# Designing a minibinder against ApaG

An arginine stands on a strand of protein ApaG from Alteromonadaceae, offering a positive charge and hydrogen-bond donors among largely hydrophobic neighbours. This is the site our 63-residue minibinder addresses. All structures and outcomes here come from computation rather than measurement, so real binding may differ.

Target sequence: MDNVDVEVKIDIQVETGYLEQHSVEEEQQYAFYYSIRIENLSDMPLQILRRYWLITDGDGDTKEVEGEGVIGKQPRLGPNQHFEYTSSAVIPTEVGVMQGSYTLSDDQGQLYQAEIPAFRLAKPSALH

Starting binder: MSKETELLIEIFLDLHLKDYDEETVERVRKEAKEAAKNGKEYYTARVKGKGGEIEDIPIEFTV

A model of the two together, with the target as the first chain:
Amino acid sequence: MDNVDVEVKIDIQVETGYLEQHSVEEEQQYAFYYSIRIENLSDMPLQILRRYWLITDGDGDTKEVEGEGVIGKQPRLGPNQHFEYTSSAVIPTEVGVMQGSYTLSDDQGQLYQAEIPAFRLAKPSALH
Amino acid sequence: MSKETELLIEIFLDLHLKDYDEETVERVRKEAKEAAKNGKEYYTARVKGKGGEIEDIPIEFTV
Repeated sequence: MDNVDVEVKIDIQVETGYLEQHSVEEEQQYAFYYSIRIENLSDMPLQILRRYWLITDGDGDTKEVEGEGVIGKQPRLGPNQHFEYTSSAVIPTEVGVMQGSYTLSDDQGQLYQAEIPAFRLAKPSALH
Repeated sequence: MSKETELLIEIFLDLHLKDYDEETVERVRKEAKEAAKNGKEYYTARVKGKGGEIEDIPIEFTV
């Protein structure tokens, strides 16, 4: 019996913030950064190959993004190694939600999906 | 090129190249805009770091 069940364990932590200086609010362009820390908790090396994003704005309209790598890289993470990066998103409302996944590969070319839990993009509460 | 893409480029420059001189930032901006017009999702800039070494900094045009 040469089949082995393999469990992939990826920890994903996200921090976000509003970029007031880059937002053009009079044109409904609200800019946010998101910083992601991806840690490989598996017992084998995994390479990040692709990303997928579903972005939902405050009006309920959605946008999907799929691309190779993250910030132009395909990091290979050994056991207990992590990769951090910061990128940005622009949405037409003051609040929204991002969620998605990474596609990972082991050294044998087997593919895995790591889910990115939904997180909010939100302009700080406005004071009047 | 869309206004969203231009904005994403400017945000990236401020997040990752804010400590570089103006000539370097302007060169990278022009090259990134050209790459975006050619349908690329990123452009890898080669810049001189504070220690004098050449660094590769990918500029991402999408989420």

The arginine is the target's R51. The binder meets the site with its first helix, its second strand and a short tail. Each candidate makes edits to the parent, the best design so far, and is compared with it.

## The strand and tail beside R51

Q: What happens with E4→A and E60→R?

A: The candidate is predicted to bind far worse. In the parent, E4 on the helix forms a salt bridge with target K63, and E60 on the strand forms one with target R51. The edits remove both acids and bring a positive charge toward R51, a plausible cause. No reliable pose emerges, so the new contacts are unknown.

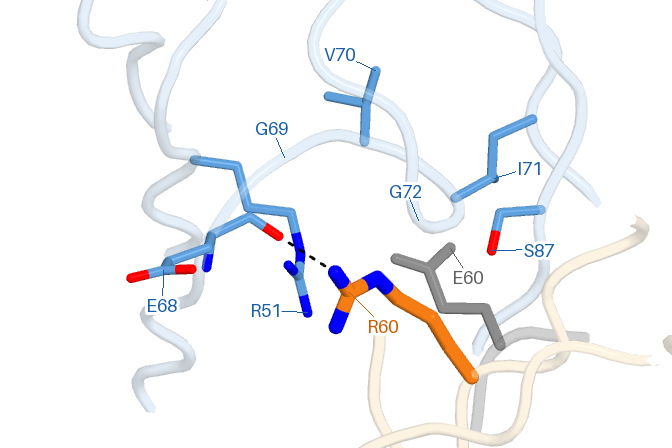
E60→R near target R51, I71 and S87, with the old side chain gray, the new one orange and target residues blue. Dashes in these pictures mark polar contacts in a single prediction; the text follows the consensus of the predictions, so the two can differ.

Q: How about E41→Q with E60→K?

A: The modelled interface holds about level, and the parent stays. Loop residue 41 goes from grazing the target to making no lasting contact. K60 trades the salt bridge for a like charge near target R51, but still rests on I71 and hydrogen-bonds to S87. New packing by binder L7 and L15 may offset the cost.

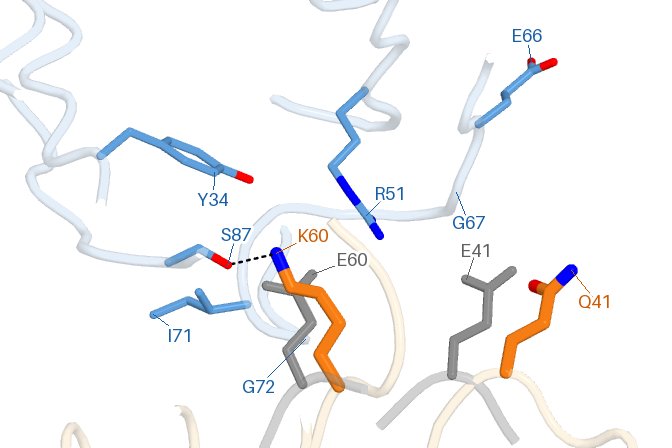
E60→K and E41→Q with target R51, E66, I71 and S87.

Q: What do T62→P and V63→Q do to the tail?

A: The result is expected to be a weaker binder. The parent's T62 hydrogen-bonds to target R51, while its V63 lies against target Y34, W53, I55 and A89. A polar glutamine probably suits that greasy patch poorly, and proline restricts the backbone, but the model settles on no clear pose to check this against.

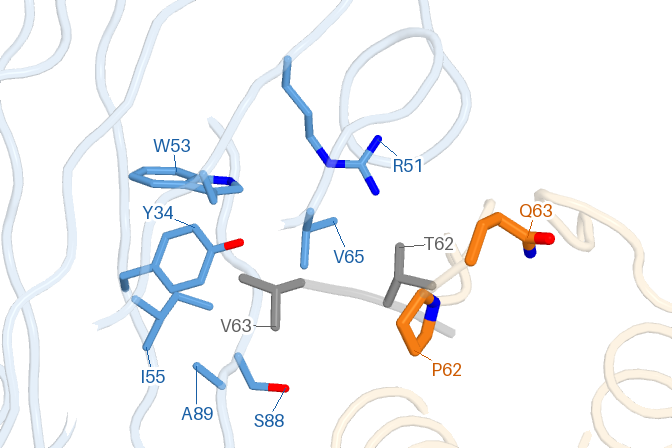
V63→Q and T62→P, laid onto the parent's pose, with target R51, W53, I55 and A89.

## The helix and the I71 loop

Q: What follows from L7→K and E60→Q?

A: The modelled interface improves, and this candidate becomes the parent. On the helix, K7 keeps leucine's packing on target H22 and V90, gives up Q29 and adds a hydrogen bond to the H22 backbone. Lysine can do both jobs because it has a hydrocarbon stem and a polar tip. Q60 replaces the salt bridge to target R51 with a hydrogen bond and still holds the I71 backbone. Either edit could be responsible.

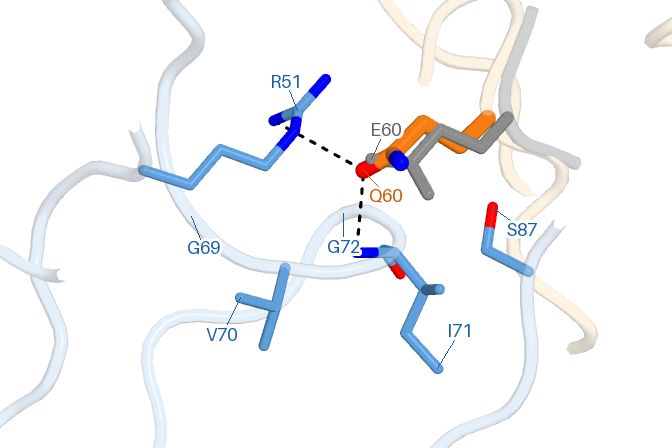
E60→Q with target R51, I71 and S87.

Q: Do E55→K and P58→N, both on the second strand, make a difference?

A: Predicted binding is essentially unchanged, so neither is kept. Binder position 55 has no stable contact with the target either way. N58 exchanges proline's packing on target I71 and K73 for a hydrogen bond to the I71 backbone, apparently an even trade here.

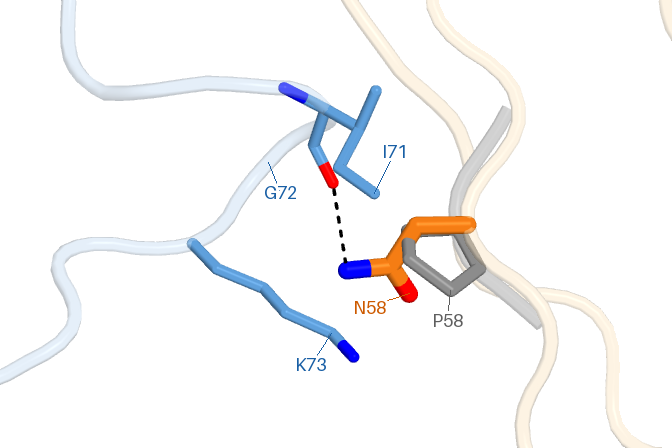
P58→N with target I71, G72 and K73.

Q: How does the design fare with L8→F and Q60→K?

A: It is predicted to bind worse. The bulkier F8 shifts the helix's packing from target S88 and A89 to A89 and V90. K60 puts a positive charge where glutamine hydrogen-bonded to target R51, and binder T62 loses its bond to R51 too. Repulsion may contribute, although K60 was tolerated earlier.

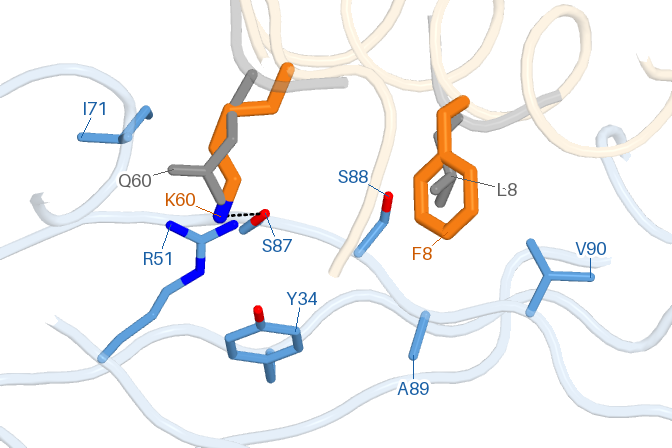
Q60→K and L8→F with target R51, I71, S88, A89 and V90.

Q: What comes of F12→K and E41→R?

A: The modelled interface deteriorates sharply. The parent's F12 reaches from the helix to target I71, whereas E41 only brushes target G67 and E68. A charge in place of that hydrophobic contact is the likelier culprit, but the edits come together and leave no dependable pose.

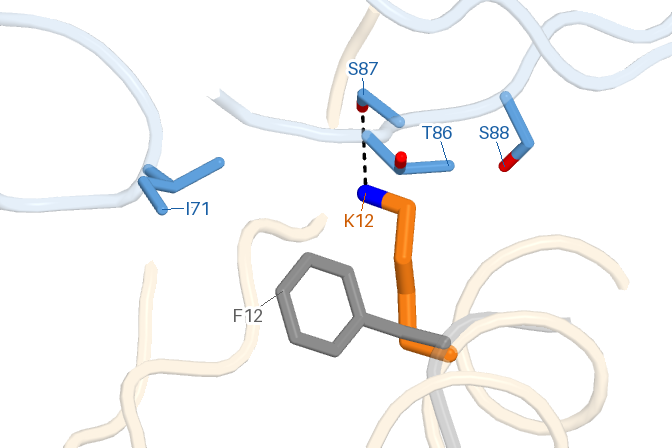
F12→K with target I71, T86, S87 and S88.

## The tail, the strand and the H22 edge

Q: What is the effect of T62→V and V63→P?

A: The candidate is expected to bind about as well as the parent, which remains. V62 lacks threonine's hydroxyl and loses its hydrogen bond to target R51. Binder P63 preserves the backbone bond to R51 and packs on target I55, V65 and A89, leaving Y34 and W53. Proline seems an acceptable nonpolar partner for this patch.

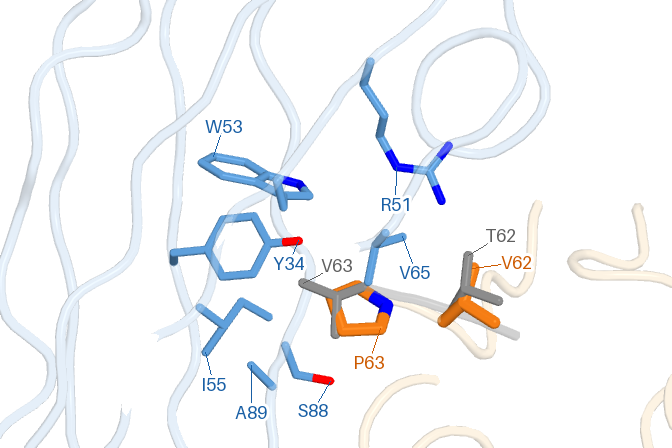
V63→P and T62→V with target R51, W53, I55, V65 and A89.

Q: Where do D14→E and P58→V lead?

A: They give a design predicted to bind worse. On the helix, E14 bonds to target Q21 and H22 just as aspartate does. V58 retains target I71 but loses K73, and gains no hydrogen bond in return. Binder Q60 also parts from R51. These modest shifts do not single out a cause.

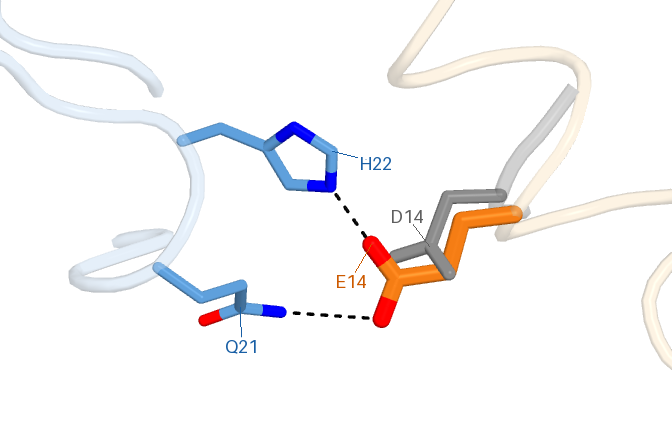
D14→E with target Q21 and H22.

Q: And L8→M with Q60→R?

A: This is expected to be a weaker binder. M8 touches target S88 but no longer A89. R60 packs against target R51 and I71, yet loses glutamine's hydrogen bonds to both and sets two positive groups side by side, which is probably costly.

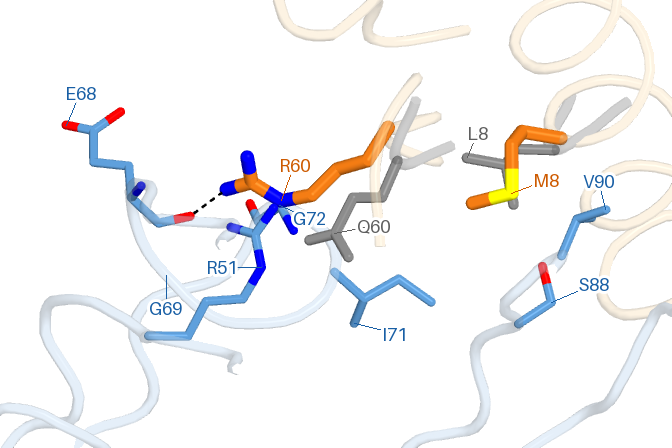
Q60→R and L8→M with target R51, I71 and S88.

Q: What happens with E41→Q and P58→D?

A: The modelled interface deteriorates. Binder residue 41 remains at the fringe. D58 leaves target I71 and K73 and touches only G72. Unlike asparagine, aspartate normally has no side-chain hydrogen to donate to a backbone carbonyl, which may explain why it makes no bond to I71.

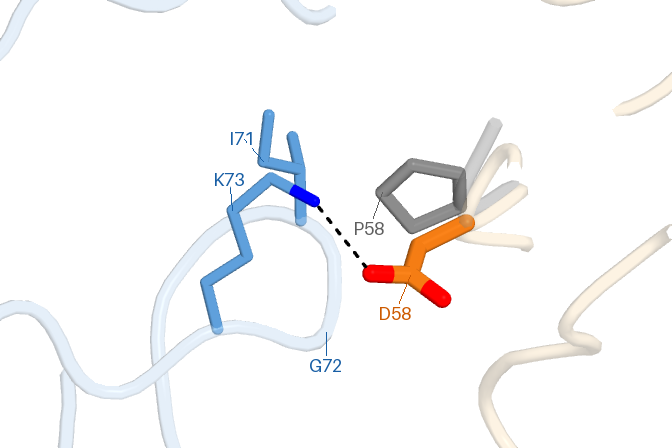
P58→D with target I71, G72 and K73.

Q: How does the helix take I11→T and H16→Y?

A: The candidate is predicted to bind worse. The smaller, more polar T11 still meets target H22 and S88 but no longer reaches L19. Y16 keeps histidine's hydrogen bond to the target's T86 backbone, so suspicion falls on the thinner packing at 11, though binder Q60 loses touch with R51 as well.

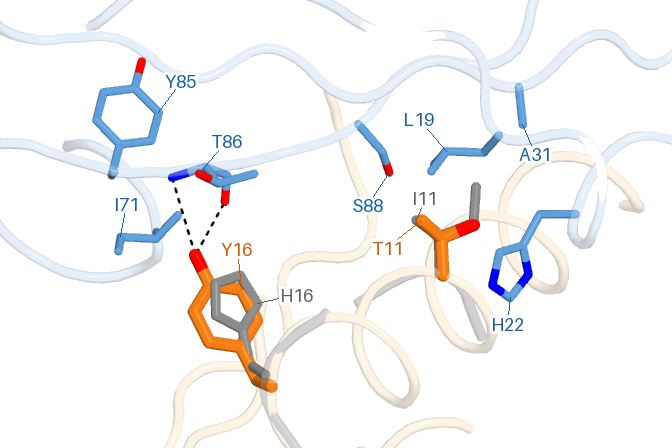
I11→T and H16→Y with target L19, H22, T86 and S88.

## Around I71, S87 and V90

Q: What do F12→M and V63→P bring?

A: The modelled interface improves greatly, making this the new parent. Flexible M12 keeps the contact with target I71 and adds S87. Binder P63 again sits on target I55, V65 and A89, while Q60 switches its hydrogen bond from R51 to S87. The earlier P63 candidate has similar contacts without any gain, so they do not explain the size of this one. Methionine may simply fit better, but it is never tested alone.

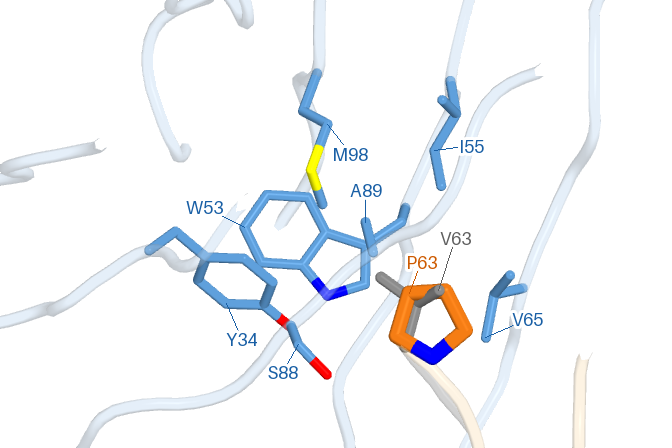
V63→P with target Y34, W53, I55, V65 and A89.

Q: What about P58→N with T62→V?

A: The candidate is expected to be a stronger binder, and both edits carry forward. N58 gives up target K73 but hydrogen-bonds to the I71 backbone while also packing on I71. V62 bonds to target R51 through its backbone, needing no hydroxyl. Binder E41 loses a bond to the target's E68 backbone. Each edit appeared earlier in a neutral pair, so their value seems to depend on context.

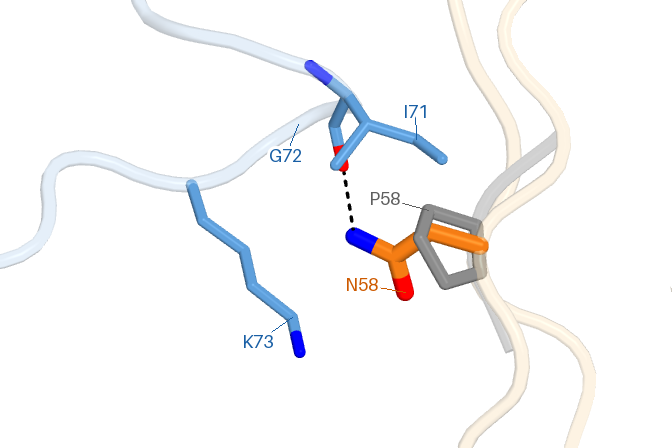
P58→N with target I71, G72 and K73.

Q: How do K7→Y and Q60→K play out?

A: The design is predicted to bind far worse. Y7 leaves target H22 and V90 to pack on V24 and Q29 and bond to E27. K60 loses the bond to the target's I71 backbone and brings its charge near R51. Binder I11, M12 and V62 each lose a contact too, suggesting a wider disturbance that a new salt bridge from binder E41 to R51 cannot repay.

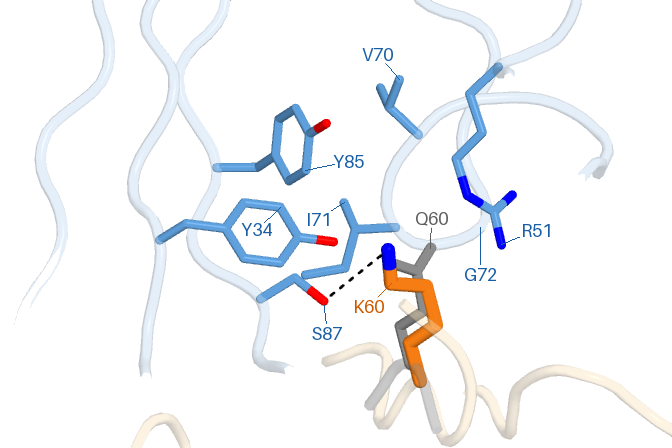
Q60→K with target R51, I71 and S87.

Q: What results from K7→M and L15→I?

A: The modelled interface neither improves nor deteriorates appreciably, and the parent stands. M7 drops target H22 but packs on Q29 and V90. Helix residue 15 moves its packing from target Y33 to T86, and binder V62 loses its bond to R51. Lysine's bond to H22 thus appears dispensable.

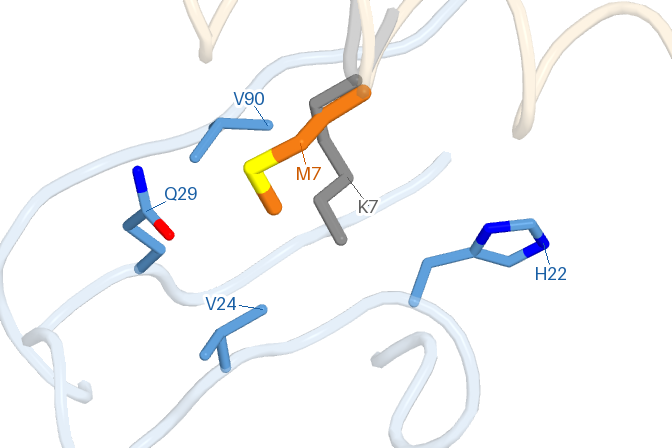
K7→M with target H22, V24, Q29 and V90.

## What the target asks of a binder

The best design carries L7→K, F12→M, P58→N, E60→Q, T62→V and V63→P. It has a confidently modelled interface and is predicted to bind far better than the start.

Final binder: MSKETEKLIEIMLDLHLKDYDEETVERVRKEAKEAAKNGKEYYTARVKGKGGEIEDINIQFVP

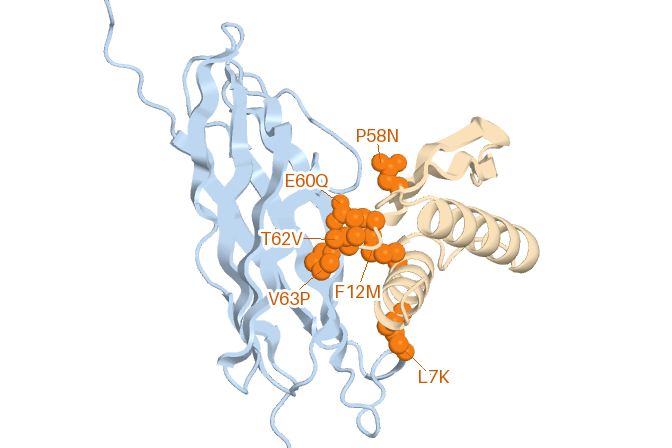
The final complex, with the target pale blue, the binder pale orange and side chains that differ from the start as orange spheres.

Since edits come in pairs, each preference is an inference. Along the binder's helix, the predictions favor a long, non-aromatic side chain at 7 over target V90, leucine at 8 on S88 and A89, isoleucine at 11 reaching L19, and methionine at 12 against I71 and S87. Binder E4 keeps its salt bridge to target K63, while D14 and H16 hydrogen-bond to target H22 and T86.

On the strand, they favor neutral amides at 58 and 60 that bond to the target's I71 backbone. In the tail, they favor backbone bonds to target R51 and a compact nonpolar residue at 63 against target I55 and A89.

They disfavor a charge at 12, polar residues at 11 or 63, and aspartate at 58. A positive residue at 60, beside target R51, is tolerated once but never accompanies a predicted gain.